Nanobody design against tRNA(adenine(34)) deaminase

The target was tRNA(adenine(34)) deaminase from Gammaproteobacteria.

Target sequence: MAQLNKKEREFLDLAYQEALLGLKEGGIPIGSILVVENKVRAKGRNKRIQEHSMIKHGETDCLENTRRKVLPEDLQRATLYTTLSPCSMCAGAILLHKIPRVIVGENKTFEQSELWLKQNQTEVIVVNQEKCIAMMLSFIRKNLKLWGEDIGLTEQQTLNKYKDLFQWI

Starting nanobody (VHH), numbered sequentially along the chain: QVQLVETGGGLVQAGGSLRLSCATSGFNIRNSVMGWYRQAPGKERELVASILGKDITIYADSVKGRFTISRDNAKNTISLEMNSLKPDDTAVYYCNIWDLDRPDEVNWGQGTQVTVSS

Predicted starting complex, target first:
């Protein structure tokens, strides 16, 4: 079910605000929030551009920003909110820490690892908010090569992946 | 100047049909994410249907199979065909548009009332 309660919608909006902050910084607009017992324990955003990083996606940056202050017993009852469906690198981090629940803003512009997460006892709830979709589509169409680099594709491979989505008109 | 105007609302008996239309001006709807939302009294506004790309649509579970969103690029309109209406569909229906060239703006119409009587 893609229905969220009021608190969950507020937390997903916080992840969206992190993505917008990343966009204002000139980066890839993907944001994440880690929540335990209705309290925000960390925030993160894609830092590929800002920090010249191949590793800091929204989810991995968020986990790093816990600074070891969120212990396994709390991680194992956390919900990770993220604006875009996780790549395999981030899904691996989620599974390593046994995070039981991920709430995803959208999976229309990218999807890679949801089945893997579900098969390994992580609940994945995809909301498909229009604002998350529109933000990411706007970014990808203007920054095709950069987005391709972040998901491991050449510019041509990225163009081929997204050509039908941008040719709907 | 940008505008969105919803029409087609009204009173209908349960099981009936309505077609909502949203006229747009000042937008390139070919380059947009567009949708219909509804808000019943005392509830938050919720997504009903969204359209992007040529054939990519998103529907709320409560309306799948009964509602169809469509776009007419030549007339700059988006439409919502509503069949098999239920009293629970009673709400003010809003169209919205998210222009991909202006990613920090969303635009809403003023809404049209749909009332489904039993």
């Amino acid at each position: 079910m893609a229905q969220l309660n009021k608190k969950e919608r507020e937390f997903l909006d916080l992840a969206y605000q992190e993505a917008l902050l990343g966009l204002k910084e000139g980066g890839i607009p993907i944001g994440s929030i880690l929540v335990v017992e209705n309290k925000v324990r960390a925030k993160g955003r894609n830092k590929r551009i800002q920090e010249h990083s191949m590793i800091k996606h929204g989810e991995t940056d968020c986990l790093e920003n816990t600074r070891r202050k969120v212990l396994p017993e709390d991680l194992q009852r956390a919900t990770l909110y993220t604006t875009l469906s996780p790549c395999s690198m981030c899904a691996g981090a989620i599974l390593l820490h046994k995070i039981p629940r991920v709430i995803v803003g959208e999976n229309k512009t990218f999807e890679q690892s949801e089945l893997w997460l579900k098969q390994n006892q992580t609940e994945v709830i995809v909301v498909n908010q229009e604002k998350c979709i529109a933000m990411m589509l706007s970014f990808i169409r203007k920054n095709l090569k950069l987005w391709g680099e972040d998901i491991g594709l050449t510019e041509q491979q990225t163009l081929n992946k997204y050509k039908d989505l941008f040719q709907w008109i | 100047q940008v505008q969105l105007v919803e029409t087609g609302g009204g009173l209908v008996q349960a099981g009936g049909s309505l077609r909502l239309s949203c006229a747009t001006s000042g937008f390139n709807i070919r380059n947009s994410v567009m949708g219909w939302y509804r808000q019943a009294p005392g509830k938050e506004r919720e997504l009903v249907a969204s359209i992007l790309g040529k054939d990519i649509t998103i529907y709320a579970d409560s309306v799948k199979g009964r509602f169809t969103i469509s776009r007419d690029n030549a007339k700059n309109t988006i439409s919502l065909e509503m069949n098999s209406l239920k009293p629970d569909d009673t709400a003010v229906y809003y169209c919205n548009i998210w222009d991909l060239d202006r990613p920090d703006e969303v635009n809403w119409g003023q809404g049209t009332q749909v009332t489904v009587s039993s």

Every structure and every statement about binding here is a computed prediction, not a measurement.

The first candidate carried W98→M in the binder's CDR3, where the tryptophan lay against K131 and A134 on a target helix. By the model, it was less likely to bind than the starting sequence, which remained the parent. The variant could not be placed reliably on the target, so its contacts were unknown. A thin, flexible methionine probably could not cover the helix as the broad aromatic ring had.

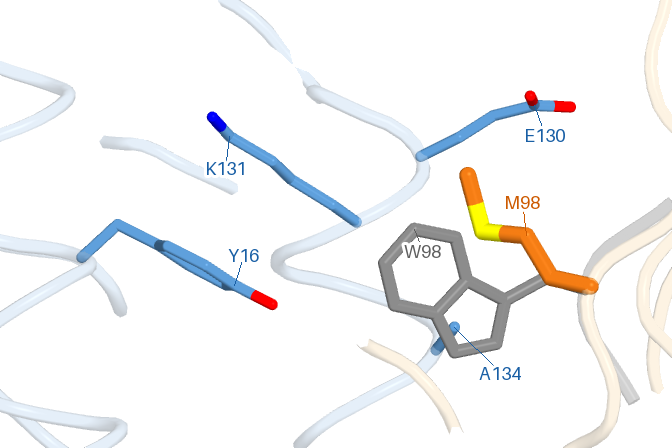
W98→M beside target Y16, E130, K131 and A134, with the old side chain in gray, the new one in orange and target residues in blue. Here and below, any dashes link polar atoms that lie close in one sampled model; the text follows the consensus of the predictions, so the two can differ.

I58→K changed a CDR2 isoleucine that rested against target K108. This candidate was also predicted to be less likely to bind and was dropped. The model found no dependable arrangement for the complex. A plausible cause was the exchange of a nonpolar contact for a positive charge next to the target's own lysine.

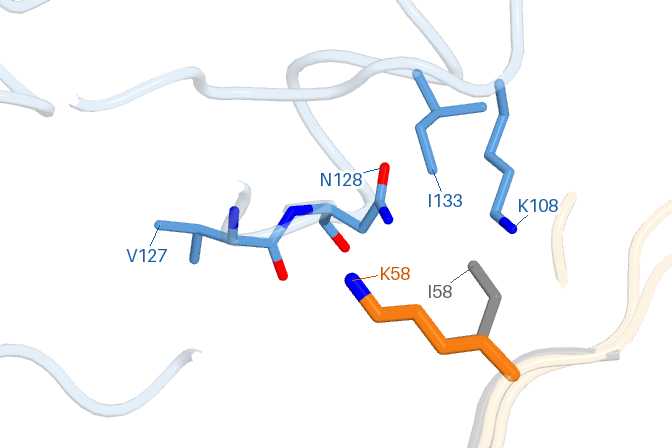
I58→K, overlaid on the parent's pose, with target K108, V127, N128 and I133.

D55→R reversed the charge of a CDR2 residue that had no consistent contact with the target. The model rated the candidate more likely to bind, and it became the parent sequence. The arginine had no regular partner either, and binder L100 lost its contact with target W168, so the contacts did not explain the gain.

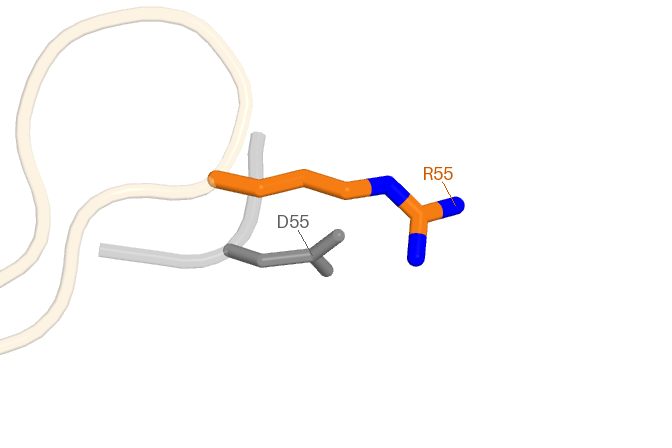
D55→R, with no target residue near enough to be drawn.

R30→F/G53→R/D101→Q altered all three CDRs. In the parent, R30 grazed target Q167, G53 lay just within reach of target L165 and Q167, and D101 formed a salt bridge with target R141. The combination was far less likely to bind, by the model, and was discarded. It gave no trustworthy complex to inspect. Loss of the salt bridge or crowding at position 53 could have contributed, but the effects of the three changes could not be separated.

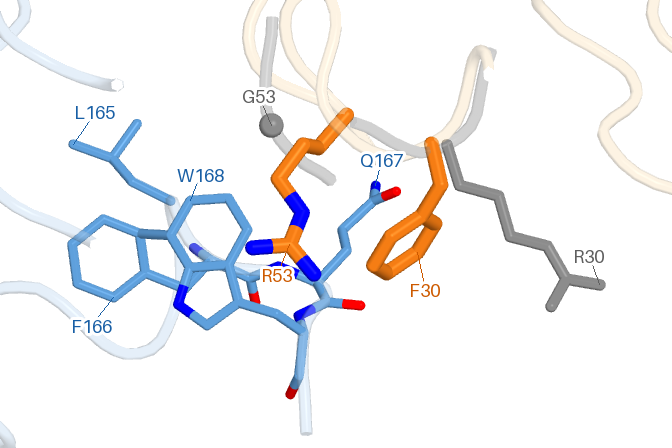
G53→R and R30→F, overlaid on the parent's pose, with target L165, F166, Q167 and W168.

G35→K put a long, charged side chain at a CDR1 glycine that only brushed target E130. Predicted binding became less likely, and the glycine was kept. Although lysine can pair with glutamate, the model did not settle on a binding position. There may have been too little room, since binder Y37, S50 and N96 already gathered around target E130.

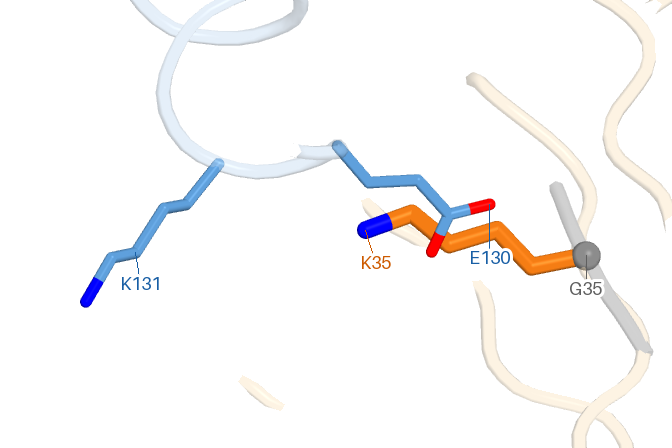
G35→K, overlaid on the parent's pose, with target E130 and K131.

G53→L changed only the CDR2 glycine that skimmed target L165 and Q167. The model judged this candidate far less likely to bind, and the parent stood. No reliable contacts could be read from it. Together with the earlier candidate containing arginine here, it suggested that the loop needed either the small size of glycine or the backbone shapes that glycine allows.

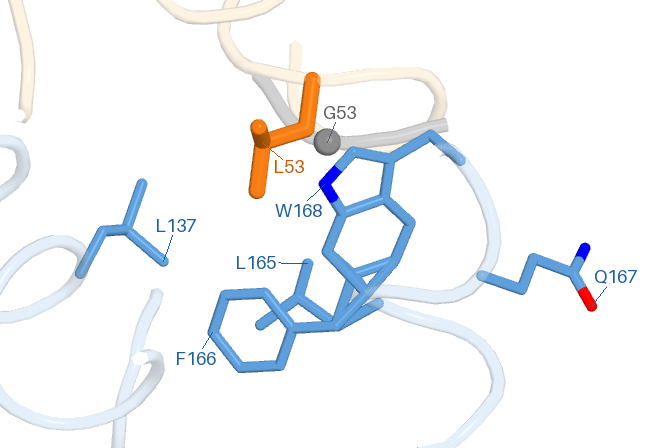
G53→L with target L137, L165, F166, Q167 and W168.

L100→I moved the branch point of a CDR3 side chain. The leucine had contacted target A134, L137 and R141 and made a backbone hydrogen bond to target S138. By the model, the candidate was far more likely to bind, and it became the parent sequence.

The isoleucine kept only the contacts with target A134 and L137, but the interface shifted elsewhere. Binder L52 gained a contact with target A134, and binder I56 reached target K108 and I133. Meanwhile, binder V33 left target A134, and target E130 lost its packing with Y37 and its hydrogen bond with N96. Branching closer to the backbone may have reseated CDR3 so that the hydrophobic residues of CDR2 fitted the target more closely.

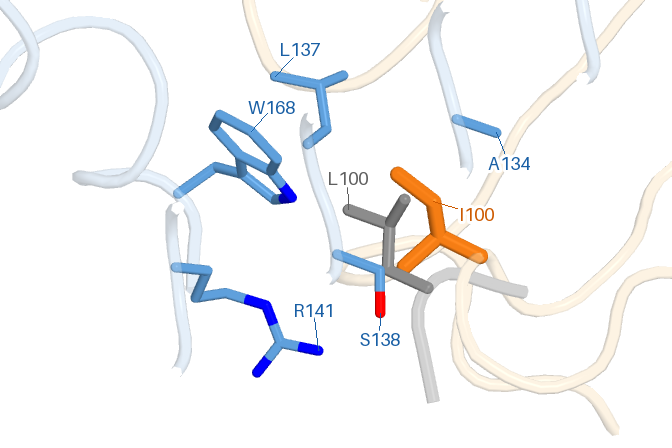
L100→I with target A134, L137, S138, R141 and W168.

The next candidate was L52→I/T57→V/R102→D. In CDR2, L52 sat against target I133, A134 and L137, and T57 lightly touched target K108, while R102 in CDR3 had no lasting contact. It came out more likely to bind in the model, and all three changes passed into the parent sequence.

I52 now lay against target E130 and I133, V57 remained marginal, and D102 found no steady partner. Framework L47 gained a contact with target M1, binder I100 traded target L137 for S138, and binder I58 lost touch with target E130. Repacking around position 52 or the more negative overall charge might have helped, but none of the changes was tested alone.

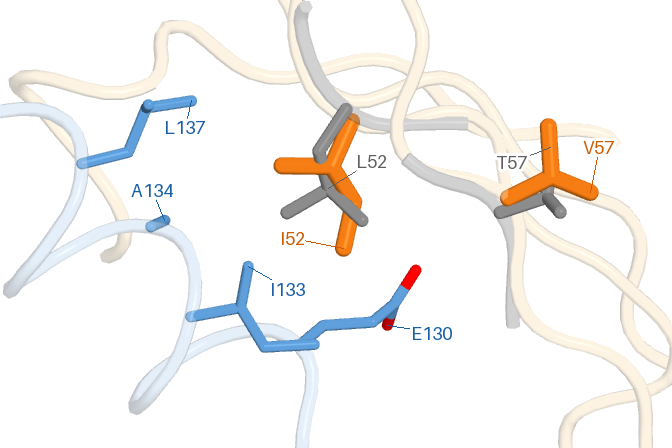
L52→I and T57→V with target E130, I133, A134 and L137.

I56→D replaced a CDR2 isoleucine nestled among target K108, I133, L137 and L165. The model put this candidate far below the parent in likelihood of binding, and it was not kept. No convincing complex emerged. The patch was mostly hydrophobic, so an aspartate there would probably have had to shed water with little in return, even with the target lysine nearby.

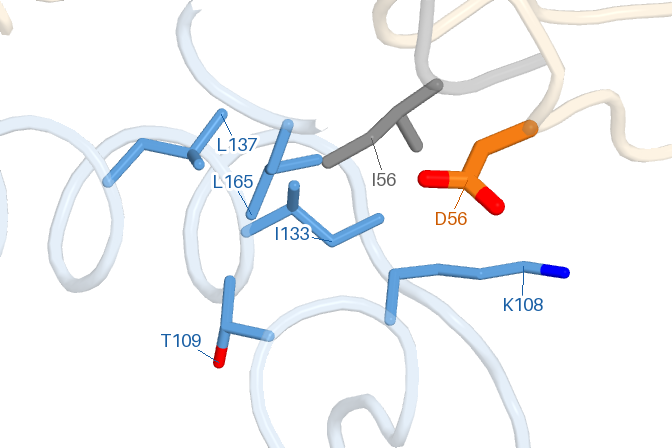
I56→D with target K108, T109, I133, L137 and L165.

S50→T/I100→S/D101→E involved three interface residues. S50 in CDR2 touched target E130 and hydrogen bonded to it. In CDR3, I100 rested on target A134 and S138, while D101 made a hydrogen bond to S138 and salt bridges to target R141 and K142. The candidate was far less likely to bind, by the model, and was set aside.

T50 preserved the serine's contacts, and E101 kept the salt bridges but not the hydrogen bond. S100 made a backbone hydrogen bond to target S138 and lost the isoleucine's packing. Elsewhere, binder L47 and I52 parted from target E130, and the hydrogen bond from N31 to target R141 became a simple contact. Binder R30 and V33 gained contacts with target I169 and A134, respectively. The missing hydrophobic side chain at position 100 was a reasonable suspect, though this candidate did not isolate it.

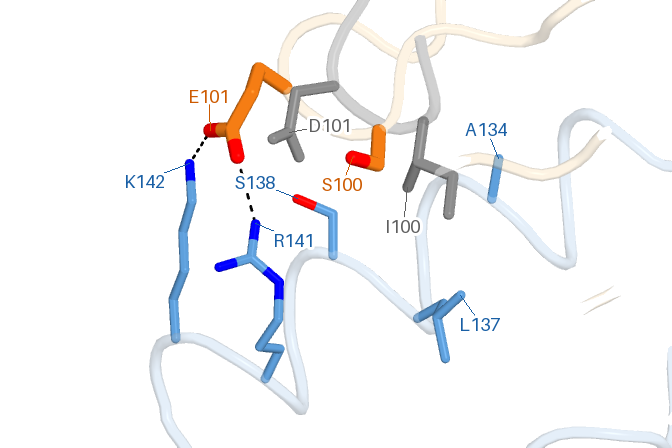
D101→E and I100→S with target A134, L137, S138, R141 and K142.

R30→N/I58→L/W98→F followed. In the parent, R30 grazed target W168, I58 contacted target K108 and I133, and W98 covered target E130 and A134. The predicted likelihood of binding was about the same, so the parent was retained. N30 brushed target I169, L58 met target M1, N128 and I133, and F98 kept the tryptophan's partners, while binder I56 lost target I133. Set against the earlier methionine and lysine, the result suggested that an aromatic ring at 98 and a nonpolar side chain at 58 mattered more than the exact residues.

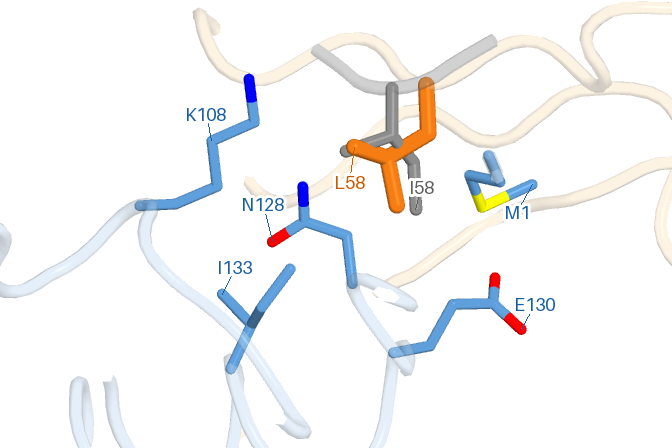
I58→L with target M1, K108, N128, E130 and I133.

I29→L changed a CDR1 residue with no regular target contact. The model found it about as likely to bind as the parent, and it was not adopted. The leucine likewise stayed off the target, although binder I58 picked up target N128. A conservative swap outside the contact surface presumably had little to alter.

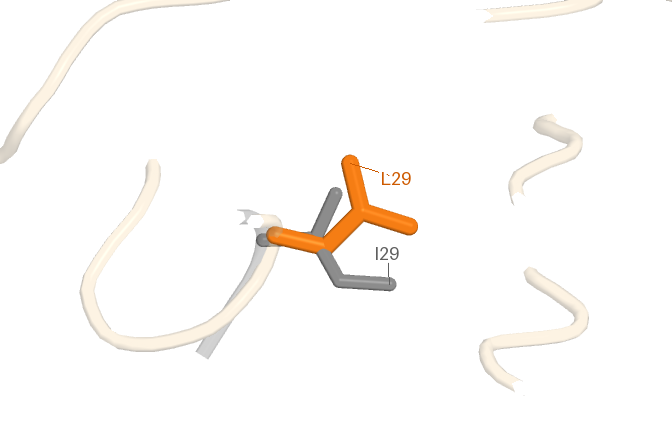
I29→L, with no target residue within drawing distance.

V106→Q made a CDR3 position polar where the valine had no persistent contact with the target. The modeled chance of binding was essentially unchanged, and the valine stayed. The glutamine formed no stable contact either, which probably explained the lack of effect.

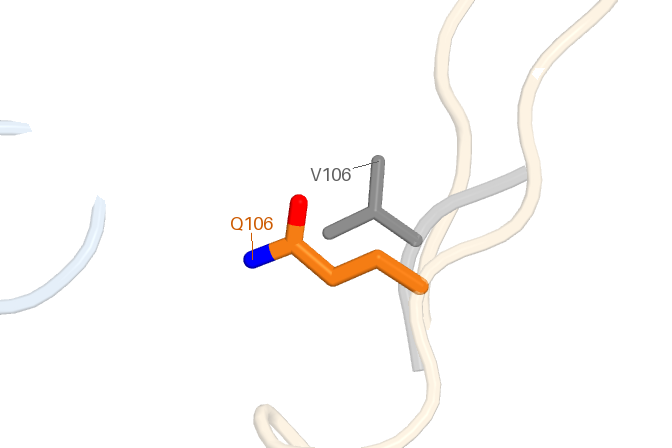
V106→Q, with no target residue close enough to show.

V33→Y enlarged a CDR1 residue that sat against target E130. By the model, binding was far less likely, and the change was rejected. The tyrosine still touched E130, but binder N31 lost its hydrogen bond to target R141, binder K54 left target W168, and binder I100 slid from target S138 to L137. The ring may have acted as a wedge, disturbing contacts well beyond its own.

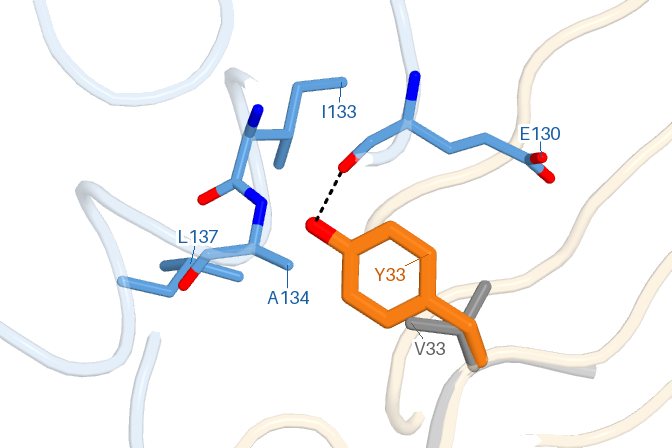
V33→Y with target E130, I133, A134 and L137.

I29→L/I58→L/V106→Q combined changes seen earlier. Of the parent's residues, only I58 had steady contacts, with target K108 and I133. The candidate was about level with the parent in predicted likelihood of binding and did not replace it. L58 kept both partners and added target M1, L29 just reached target I169, and Q106 remained without a partner. As before, these positions seemed to tolerate the substitutions without benefiting.

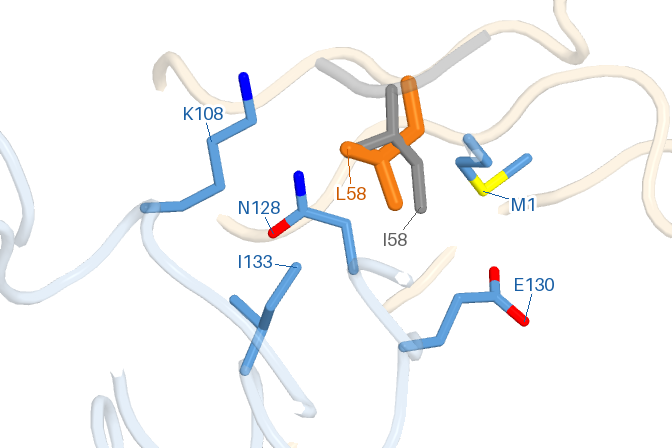
I58→L in the combined candidate, with target M1, K108, N128, E130 and I133.

The best design overall carried L52→I/D55→R/T57→V/L100→I/R102→D. By the model, it was far more likely to bind than the starting nanobody, and its interface was predicted with confidence.

Final sequence: QVQLVETGGGLVQAGGSLRLSCATSGFNIRNSVMGWYRQAPGKERELVASIIGKRIVIYADSVKGRFTISRDNAKNTISLEMNSLKPDDTAVYYCNIWDIDDPDEVNWGQGTQVTVSS

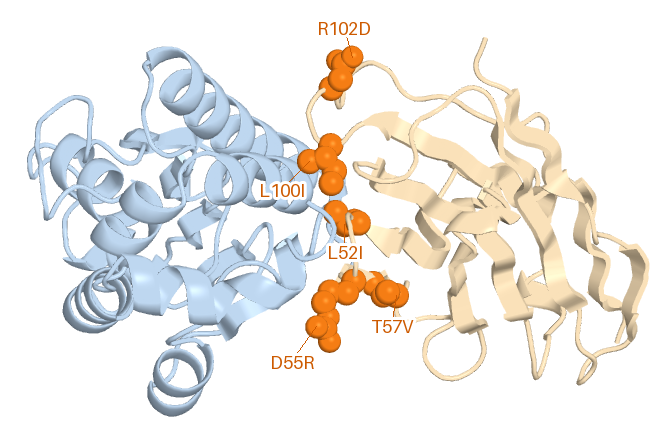
The whole final complex, with the target in pale blue, the binder in pale orange and side chains that differ from the start as orange spheres.

The predictions favored a binder that laid nonpolar side chains along the target helix bearing E130, I133, A134, L137 and S138. Isoleucine at binder position 100 gave the clearest gain from a single change. Position 56 appeared to need a hydrophobic residue to fill the patch formed by target K108, I133, L137 and L165, with I52 alongside. Position 58 accepted isoleucine or leucine, and position 98 did best with an aromatic ring.

Polar contacts surrounded this core in the favored design. Binder Y37 and S50 hydrogen bonded to target E130, binder N31 to target R141, and binder D101 to target S138. Salt bridges joined D101 to target R141 and K142, and framework E44 to target R9. At the edges, binder L47, Y59 and D61 held target M1, while binder K54 and R55 met the target stretch from D164 to W168. The separate worth of most of these contacts was not tested.

The predictions favored keeping glycine at binder positions 35 and 53 and a compact residue at 33. They argued against charges at 56 or 58, methionine at 98 and, less certainly, a small polar residue at 100.